The surface this binder covers is a helical stretch and the strands beside it, on a P-II family nitrogen regulator from the Bacteroidota/Chlorobiota group. The binder is a nanobody of 122 residues. Nothing here is measured in a lab: every structure and every outcome is a computed prediction.

The target reads: MKEIKAFIRPNKVYDIVDKLKDAGFENITVSEAEGIGKFQDEKAFVSLMYSFTDSKIAKLEMVVKKKDVDSIVHIISEHGKTHEPGDGIIYVSDVERAYRVKTGLKNGF

The starting nanobody reads: QVQLQESGGGLVQAGGSLRLSCAASGTISSIFMMGWYRQAPGKERELVASIFFGGIIQYADSVKGRFTISRDNAKNTVYLQMNSLKPEDTAVYYCAVLKYSSSSSRTLDSYWGQGTQVTVSS

This is the structural model for those sequences.
């Protein structure tokens, strides 16, 4: 299983969620955030994508099968992009273990 | 399920004002975002304004300073006050809602209204 964590423009959230659901990906968490950092290092900065203090962002989180990652990243990129700086970043990471809060039991992938 | 009831559209002359409202009913706990989209004939739908539960408000650049979104949490109703209307604001306006399912905090449901016509004559 892979975790997808996308930092996207808030005005793109509805369309991205809608298209993900149309493609059968319904388990989505979204939260509000504010990005802080310099937009000066275009070469090395997976962690710094947003302008200082005035950046309102949305964070979208999903845990998905490895085979689905590329299609999900494509949907997020296609419907989240404006071709301007500050469109956001998508992280993909491994999920080592998952547990249900209700039972404390390990959840299958 | 969530039902959305839009109202307040109509015909108005340029420079005029309208107030749209959208009431959400049904299983309305955990609404995360409410907002307005519009679609003119032959164009893609576009965000007009949205308000998130935590307070983020977004406007399209074309409506900033003219439109104001607000929310009445007790009524689960979102409003769009549209002032200084222009002919290019002519479109069908759709209410949009994102909410979390009561069965899972990771299941996000999207809802879309039937739309209300706004026509601005020159």
């Amino acid at each position: 299983m892979k975790e997808i964590k996308a930092f996207i423009r808030p005005n793109k959230v509805y369309d991205i969620v809608d298209k993900l659901k149309d493609a059968g990906f319904e388990n989505i968490t979204v939260s509000e955030a504010e990005g802080i950092g310099k937009f000066q290092d275009e070469k090395a900065f997976v962690s710094l994508m947003y302008s200082f203090t005035d950046s309102k962002i949305a964070k979208l989180e999903m845990v998905v099968k490895k085979k689905d990652v590329d299609s999900i990243v494509h949907i997020i990129s296609e419907h989240g992009k404006t071709h301007e700086p500050g469109d956001g970043i998508i992280y993909v990471s491994d999920v080592e273990r998952a547990y249900r809060v209700k039972t404390g039991l390990k959840n299958g992938f | 399920q969530v039902q959305l009831q839009e109202s307040g559209g109509g015909l108005v002359q340029a420079g005029g004002s309208l107030r749209l409202s959208c009431a959400a009913s049904g299983t309305i706990s955990s609404i995360f975002m409410m907002g307005w989209y519009r679609q003119a004939p032959g164009k893609e739908r576009e965000l007009v304004a949205s308000i998130f539960f935590g307070g983020i408000i977004q406007y399209a650049d074309s409506v900033k300073g003219r439109f104001t979104i607000s929310r009445d949490n007790a009524k689960n109703t979102v409003y769009l006050q549209m002032n200084s209307l222009k002919p290019e604001d002519t479109a069908v306006y759709y209410c949009a809602v994102l909410k979390y399912s009561s069965s899972s905090s990771r299941t996000l449901d999207s809802y879309w209204g039937q739309g209300t016509q706004v026509t601005v004559s020159s």

We number residues sequentially along each chain, without an antibody numbering scheme. On the target, the helical part of the site runs from Pro10 to Asp22, and the strands contribute Ile28 through Glu32, along with Lys56 and Ile57. Each mutant changes one nanobody residue and is compared with the parent, the best design so far. At first the parent is the starting nanobody, which cannot be placed on the target with confidence.

Should we prioritize L108Y when choosing which binders to make? No, predicted binding falls. The mutation replaces a leucine in CDR3 with a larger aromatic side chain carrying a hydroxyl. Neither version docks reliably, so we have no trustworthy contacts to explain the loss, and Leu108 stays.

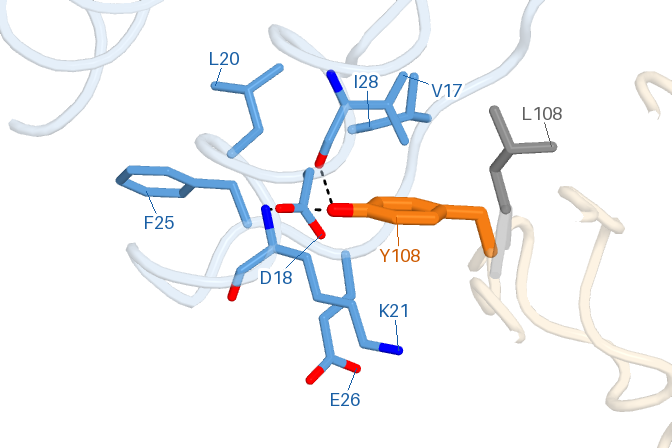
L108Y near the target's Val17, Lys21 and Ile28, with the old side chain in gray, the new one in orange and target residues in blue. Only one of the repeated predictions is pictured each time, with dashes for its possible hydrogen bonds; the text follows the consensus of the predictions, so the two can differ.

Does S105R make the modelled association less stable? Yes, it does. A small polar residue in CDR3 becomes long and positively charged, but the complex remains too uncertain to show why that hurts. We keep the serine.

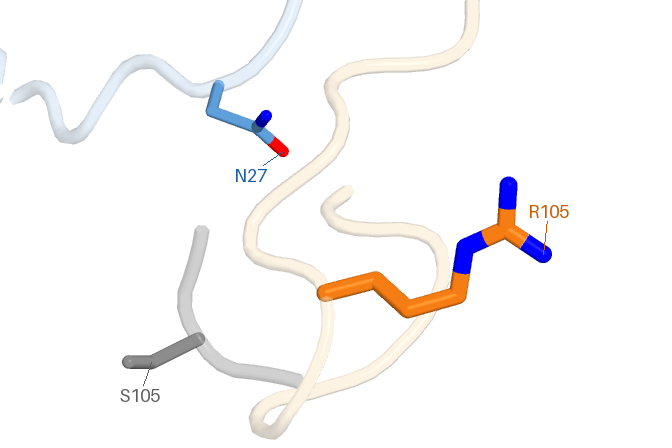
S105R beside the target's Asn27, with the old binder laid onto the new pose.

Does L108H favour binding or disfavour it? The prediction disfavours it. Histidine, like tyrosine, puts a flat ring with polar atoms in place of a branched hydrocarbon. The position may prefer an aliphatic side chain, though without a dependable pose that is only a guess. The parent is unchanged.

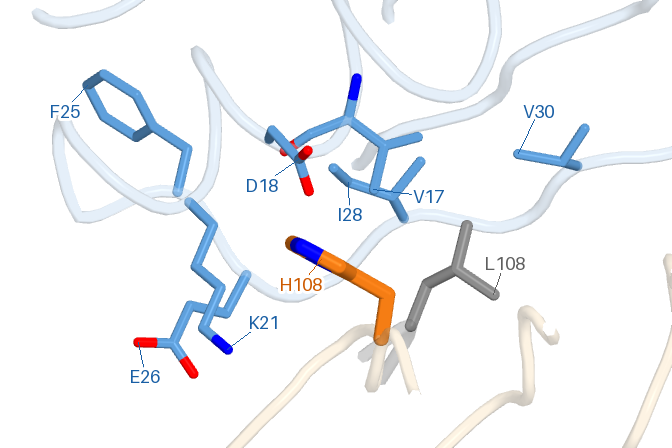
L108H among target residues including Val17, Lys21, Ile28 and Val30.

If the parent acquires T107V, which way is binding expected to move? Downward. Valine has nearly the shape of threonine, with a methyl in place of the hydroxyl. That hydroxyl may be useful to CDR3, but no credible complex shows a partner for it. Thr107 remains.

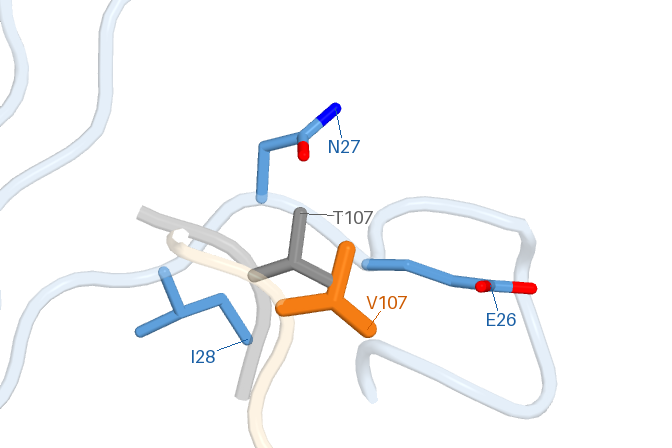
T107V with the target's Glu26, Asn27 and Ile28.

Does V97I reduce the predicted affinity for the target? Yes, it reduces it. The mutation adds just one carbon near the start of CDR3. The nanobody's placement is still unresolved, so the cause is unknown, and we set this mutant aside.

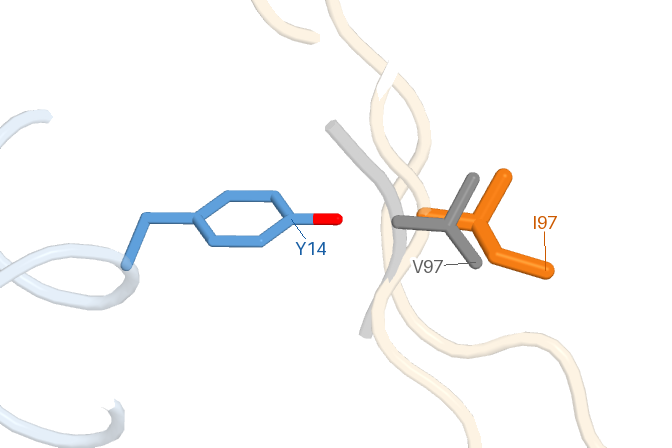
V97I and the target's Tyr14.

Suppose we introduce F52P. Is binding predicted to drop? Yes, it is. Proline removes an aromatic ring from CDR2 and restricts the backbone. Either could matter, but with no settled pose before or after, we cannot tell them apart. Phe52 stays.

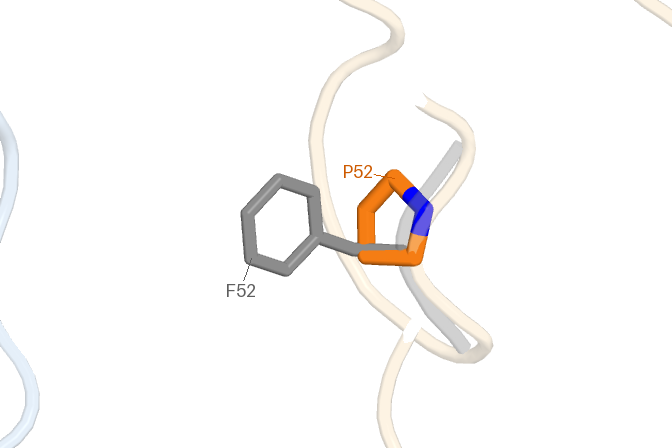
F52P, with the old binder laid onto the new pose and no target residue close enough to draw.

Does F53S deserve priority among the binders we might make? Yes, predicted binding rises. We now have a complex worth reading, in which CDR2's Ser53 just grazes the target's Glu32. So slight a contact hardly explains the gain. More plausibly, a small polar residue is easier to accommodate beside a carboxylate than a bulky hydrophobic ring. This mutant becomes the parent.

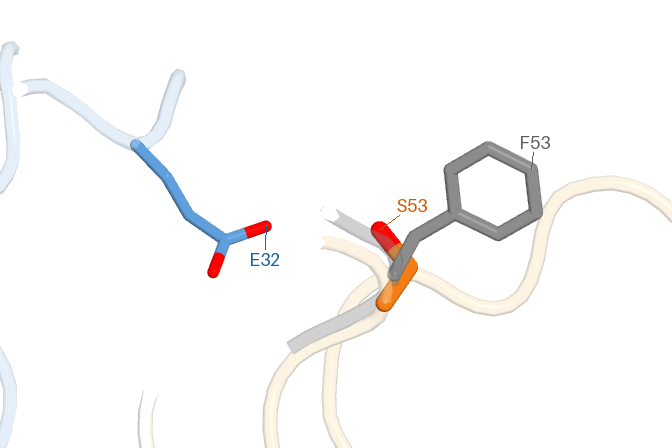
F53S beside the target's Glu32.

Is the computed association less stable with L108V? No, it becomes far more stable. In the parent, Leu108 rests against the target's Val17 and Val30, and its backbone hydrogen-bonds to Lys21. Valine keeps all of this, adds side-chain contact with the target's Ile28, and forms a backbone-to-backbone hydrogen bond with that same residue. Over in CDR2, Gly55 loses its backbone hydrogen bond to the target's Glu32.

Valine is shorter than leucine and favours an extended backbone, so it probably lets CDR3 draw up to the target's strand while still covering the hydrophobic patch. That would also fit the poorer showing of tyrosine and histidine, although those were tried on the starting nanobody. We carry L108V forward.

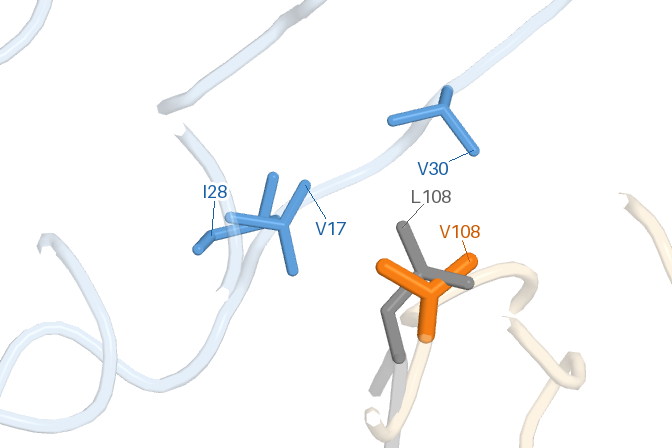
L108V with the target's Val17, Ile28 and Val30.

Does G55K work for binding or against it? Strongly against it, by prediction. The parent's Gly55 lies at the fringe of the target's Glu32, so we might imagine a lysine making a salt bridge there. Instead, the mutant no longer docks convincingly. Glycine can adopt backbone angles that other residues find costly, and this part of CDR2 may need that freedom. We keep it.

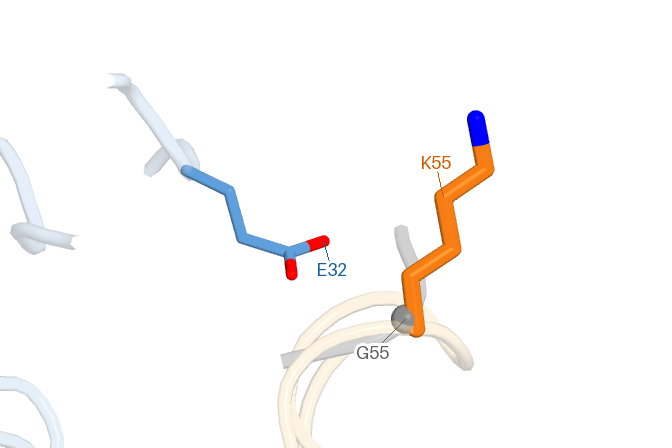
G55K near the target's Glu32, with the mutant laid onto the parent's pose.

Were the parent to gain M33P, where would predicted binding go? Sharply downward. Met33, in CDR1, lies against the ring of the target's Tyr14, and with proline the whole placement becomes uncertain. Proline lacks both methionine's reach and its backbone NH, so it may give up the ring contact and distort the loop as well. Met33 stays.

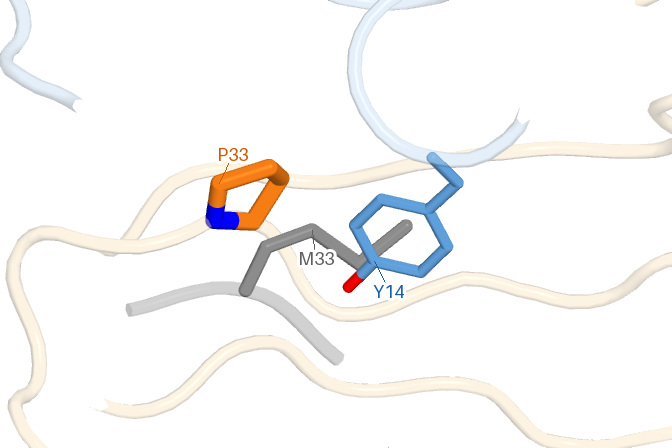
M33P and the target's Tyr14.

Does S53D lower the expected affinity? No, it raises it. Aspartate, like serine before it, makes only glancing contact with the target's Glu32. Elsewhere, the nanobody's Tyr100 loses a hydrogen bond to the backbone of the target's Val30, and Val108 loses its side-chain contact with Ile28. These contacts do not explain the gain, least of all with two acids near each other. We can say only that both small polar residues do better here than phenylalanine. S53D joins the parent.

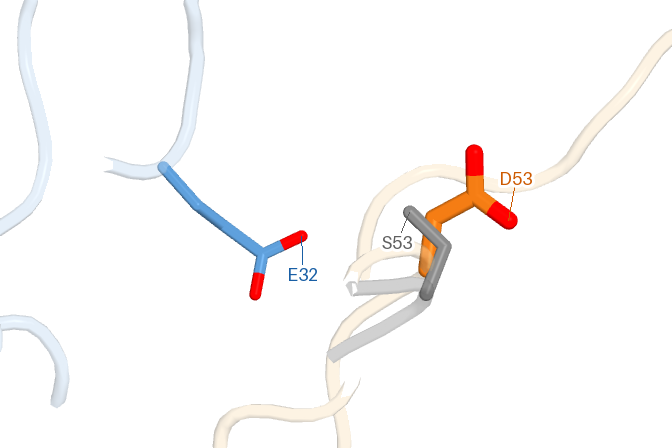
S53D beside the target's Glu32.

Assume we make G54A. Is a drop in binding predicted? Yes. In the parent, the backbone of Gly54 hydrogen-bonds to the target's Glu32. Alanine preserves that bond and adds some packing against the glutamate, but the nanobody's Ile56 loses its own backbone hydrogen bond to Glu32. The methyl probably nudges CDR2 out of its preferred arrangement, so a new contact need not be a net gain. Gly54 is retained.

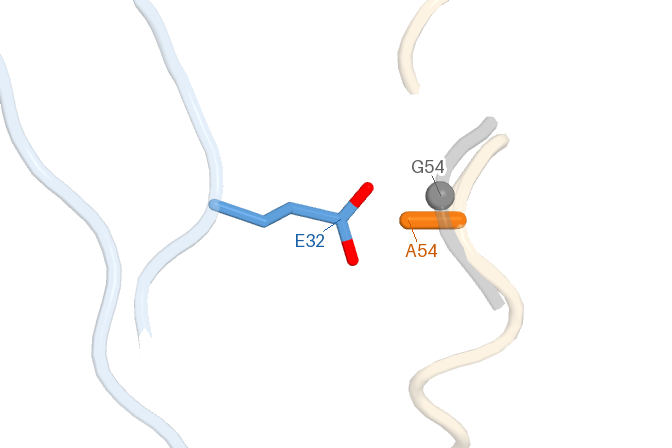
G54A beside the target's Glu32.

Should S110D be high on our list of binders to make? No, predicted binding falls steeply. Ser110, in CDR3, touches the target's Tyr14 and Asp18 and hydrogen-bonds to the latter. With aspartate there is no longer a reliable complex. The likely reason is repulsion, since a hydrogen-bond partner for Asp18 is replaced by another negative charge. The parent stands.

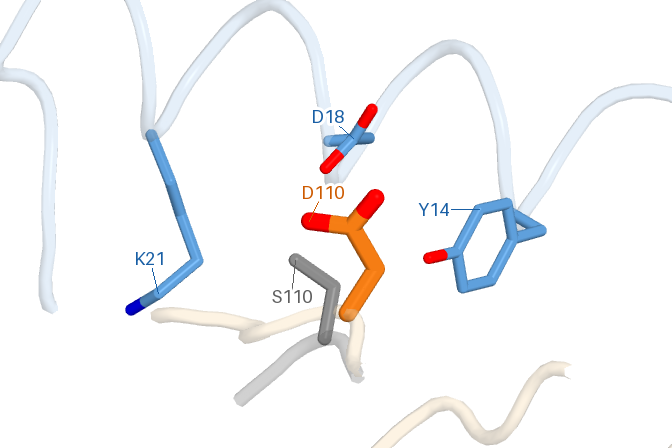
S110D near the target's Tyr14, Asp18 and Lys21, with the mutant laid onto the parent's pose.

Does F32L destabilize the predicted complex? Yes, and by a wide margin. The ring of CDR1's Phe32 spans the target's Val30, Ser31 and Glu32, whereas leucine reaches only Val30. CDR3 shifts too. Thr107 loses contact with the target's Asn27 and Ile28, and Val108 loses its backbone pairing with Ile28. The nanobody's Arg106 takes over that pairing and touches Thr29, while Tyr100 regains its hydrogen bond to the Val30 backbone.

These new contacts evidently do not compensate. The broad ring seems both to cover the strand and to help hold CDR3 in register along it, so we keep Phe32.

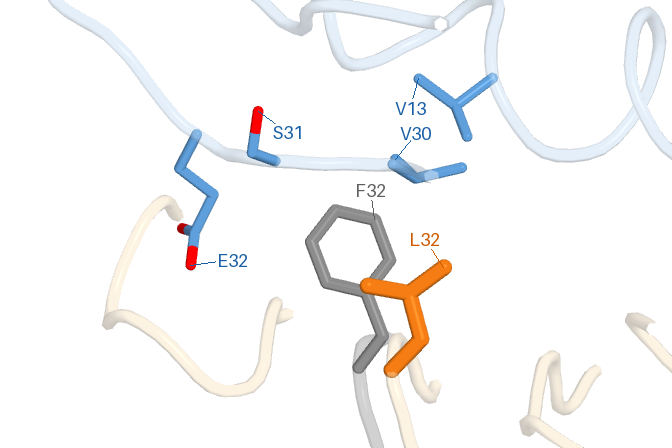
F32L with the target's Val13, Val30, Ser31 and Glu32.

Does S110R favour or disfavour modelled binding? It favours it. Arginine keeps serine's contacts with the target's Tyr14 and Asp18 and extends to Lys21. It hydrogen-bonds to the backbone of Asp18 and forms salt bridges with Asp18 and Asp22. The nanobody gives up some packing, of Thr107 against Asn27 and of Asp109 against Lys21. A long, positive side chain appears to suit this acidic stretch of helix, which agrees with the result for aspartate. This mutant is the new parent.

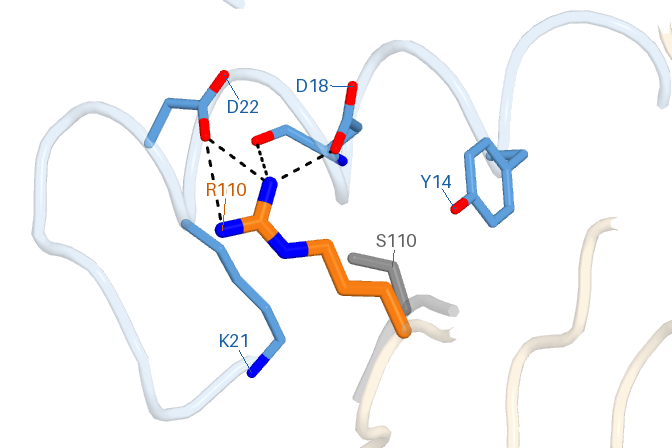
S110R with the target's Tyr14, Asp18, Lys21 and Asp22.

Imagine the parent with A96L: which way does predicted binding move? Far downward. Ala96, at the base of CDR3, sits against the target's Tyr14, and the leucine mutant cannot be positioned with any assurance. There is probably room for a methyl here and little more, so leucine would crowd the tyrosine or the nanobody's own neighbouring residues. Ala96 stays.

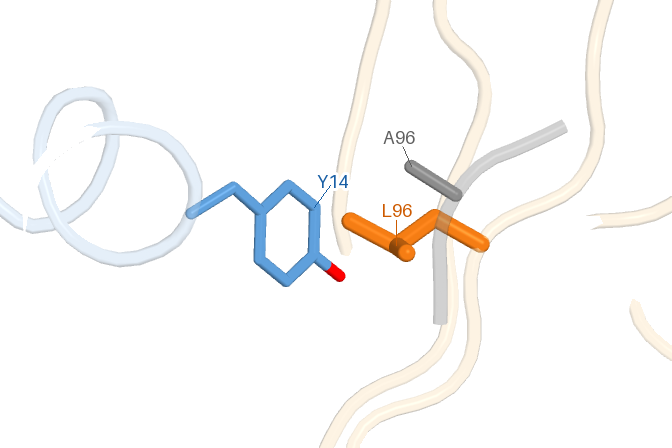
A96L and the target's Tyr14.

Is the computed affinity reduced by R110I? Yes, it is. Isoleucine still contacts the target's Tyr14, Asp18 and Lys21, and it adds Val17. What it cannot supply is arginine's hydrogen bond or its salt bridges to Asp18 and Asp22. We can infer that packing holds the complex together here but does not make up for the missing charge. Arg110 remains.

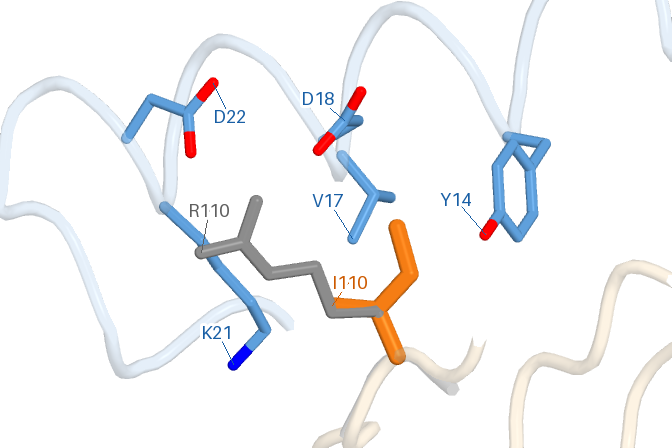
R110I with the target's Tyr14, Val17, Asp18, Lys21 and Asp22.

Suppose Y100K is introduced. Is binding predicted to fall? No, it is predicted to stay about level. Tyr100, in CDR3, only brushes the target's Val30, while lysine rests against it and hydrogen-bonds to its backbone. The nanobody's Thr107 regains contact with Asn27, and Val108 with Ile28, but Arg106 loses a backbone pairing with Val30. The gains and the loss seem to cancel, and the parent keeps its tyrosine.

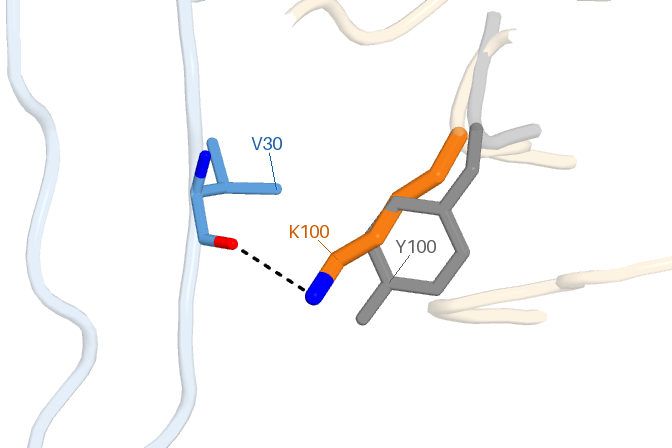
Y100K beside the target's Val30.

The best design overall therefore carries F53D (reached by way of serine), L108V and S110R. It is predicted to bind far better than the starting nanobody, and its modelled interface is a confident one.

Its sequence is: QVQLQESGGGLVQAGGSLRLSCAASGTISSIFMMGWYRQAPGKERELVASIFDGGIIQYADSVKGRFTISRDNAKNTVYLQMNSLKPEDTAVYYCAVLKYSSSSSRTVDRYWGQGTQVTVSS

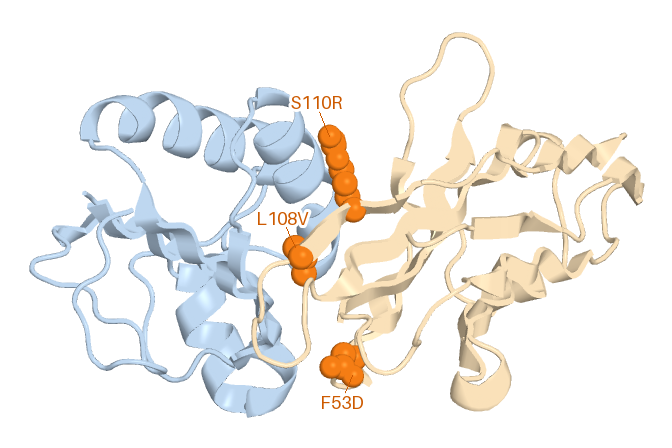
The whole final complex, with the target in pale blue, the binder in pale orange and the side chains that differ from the start as orange spheres.

So what does this target want from a binder? The predictions favour a close fit around its Tyr14, which meets the nanobody's Met33, Tyr37, Ala96, Leu98, Arg110 and Trp112. Keep the flexible methionine at 33 and a small side chain at 96, and avoid proline at the former and bulk at the latter.

Along the helix, they favour complementary charge. The nanobody's Arg110 pairs with the target's Asp18 and Asp22, and an acid at 110 is particularly costly. The final model also pairs framework Arg45 with the target's Asp15 and Asp18, and Asp109 with its Lys21, though no mutant tests those nanobody positions.

Between helix and strand, they favour a compact aliphatic residue at nanobody position 108 over a larger or ringed one. Valine there covers the target's Val17 and Val30, while the backbones of Val108 and Arg106 pair with Ile28 and Val30. Further along the strand, the nanobody's Phe32 supplies a broad aromatic face that leucine cannot match.

Near the target's Glu32, the predictions favour keeping the nanobody's Phe52, placing a small polar residue at 53, and leaving the glycines at 54 and 55 alone. Across the site, they reward side chains that fit the local space and charge while leaving the loops free to make their backbone hydrogen bonds.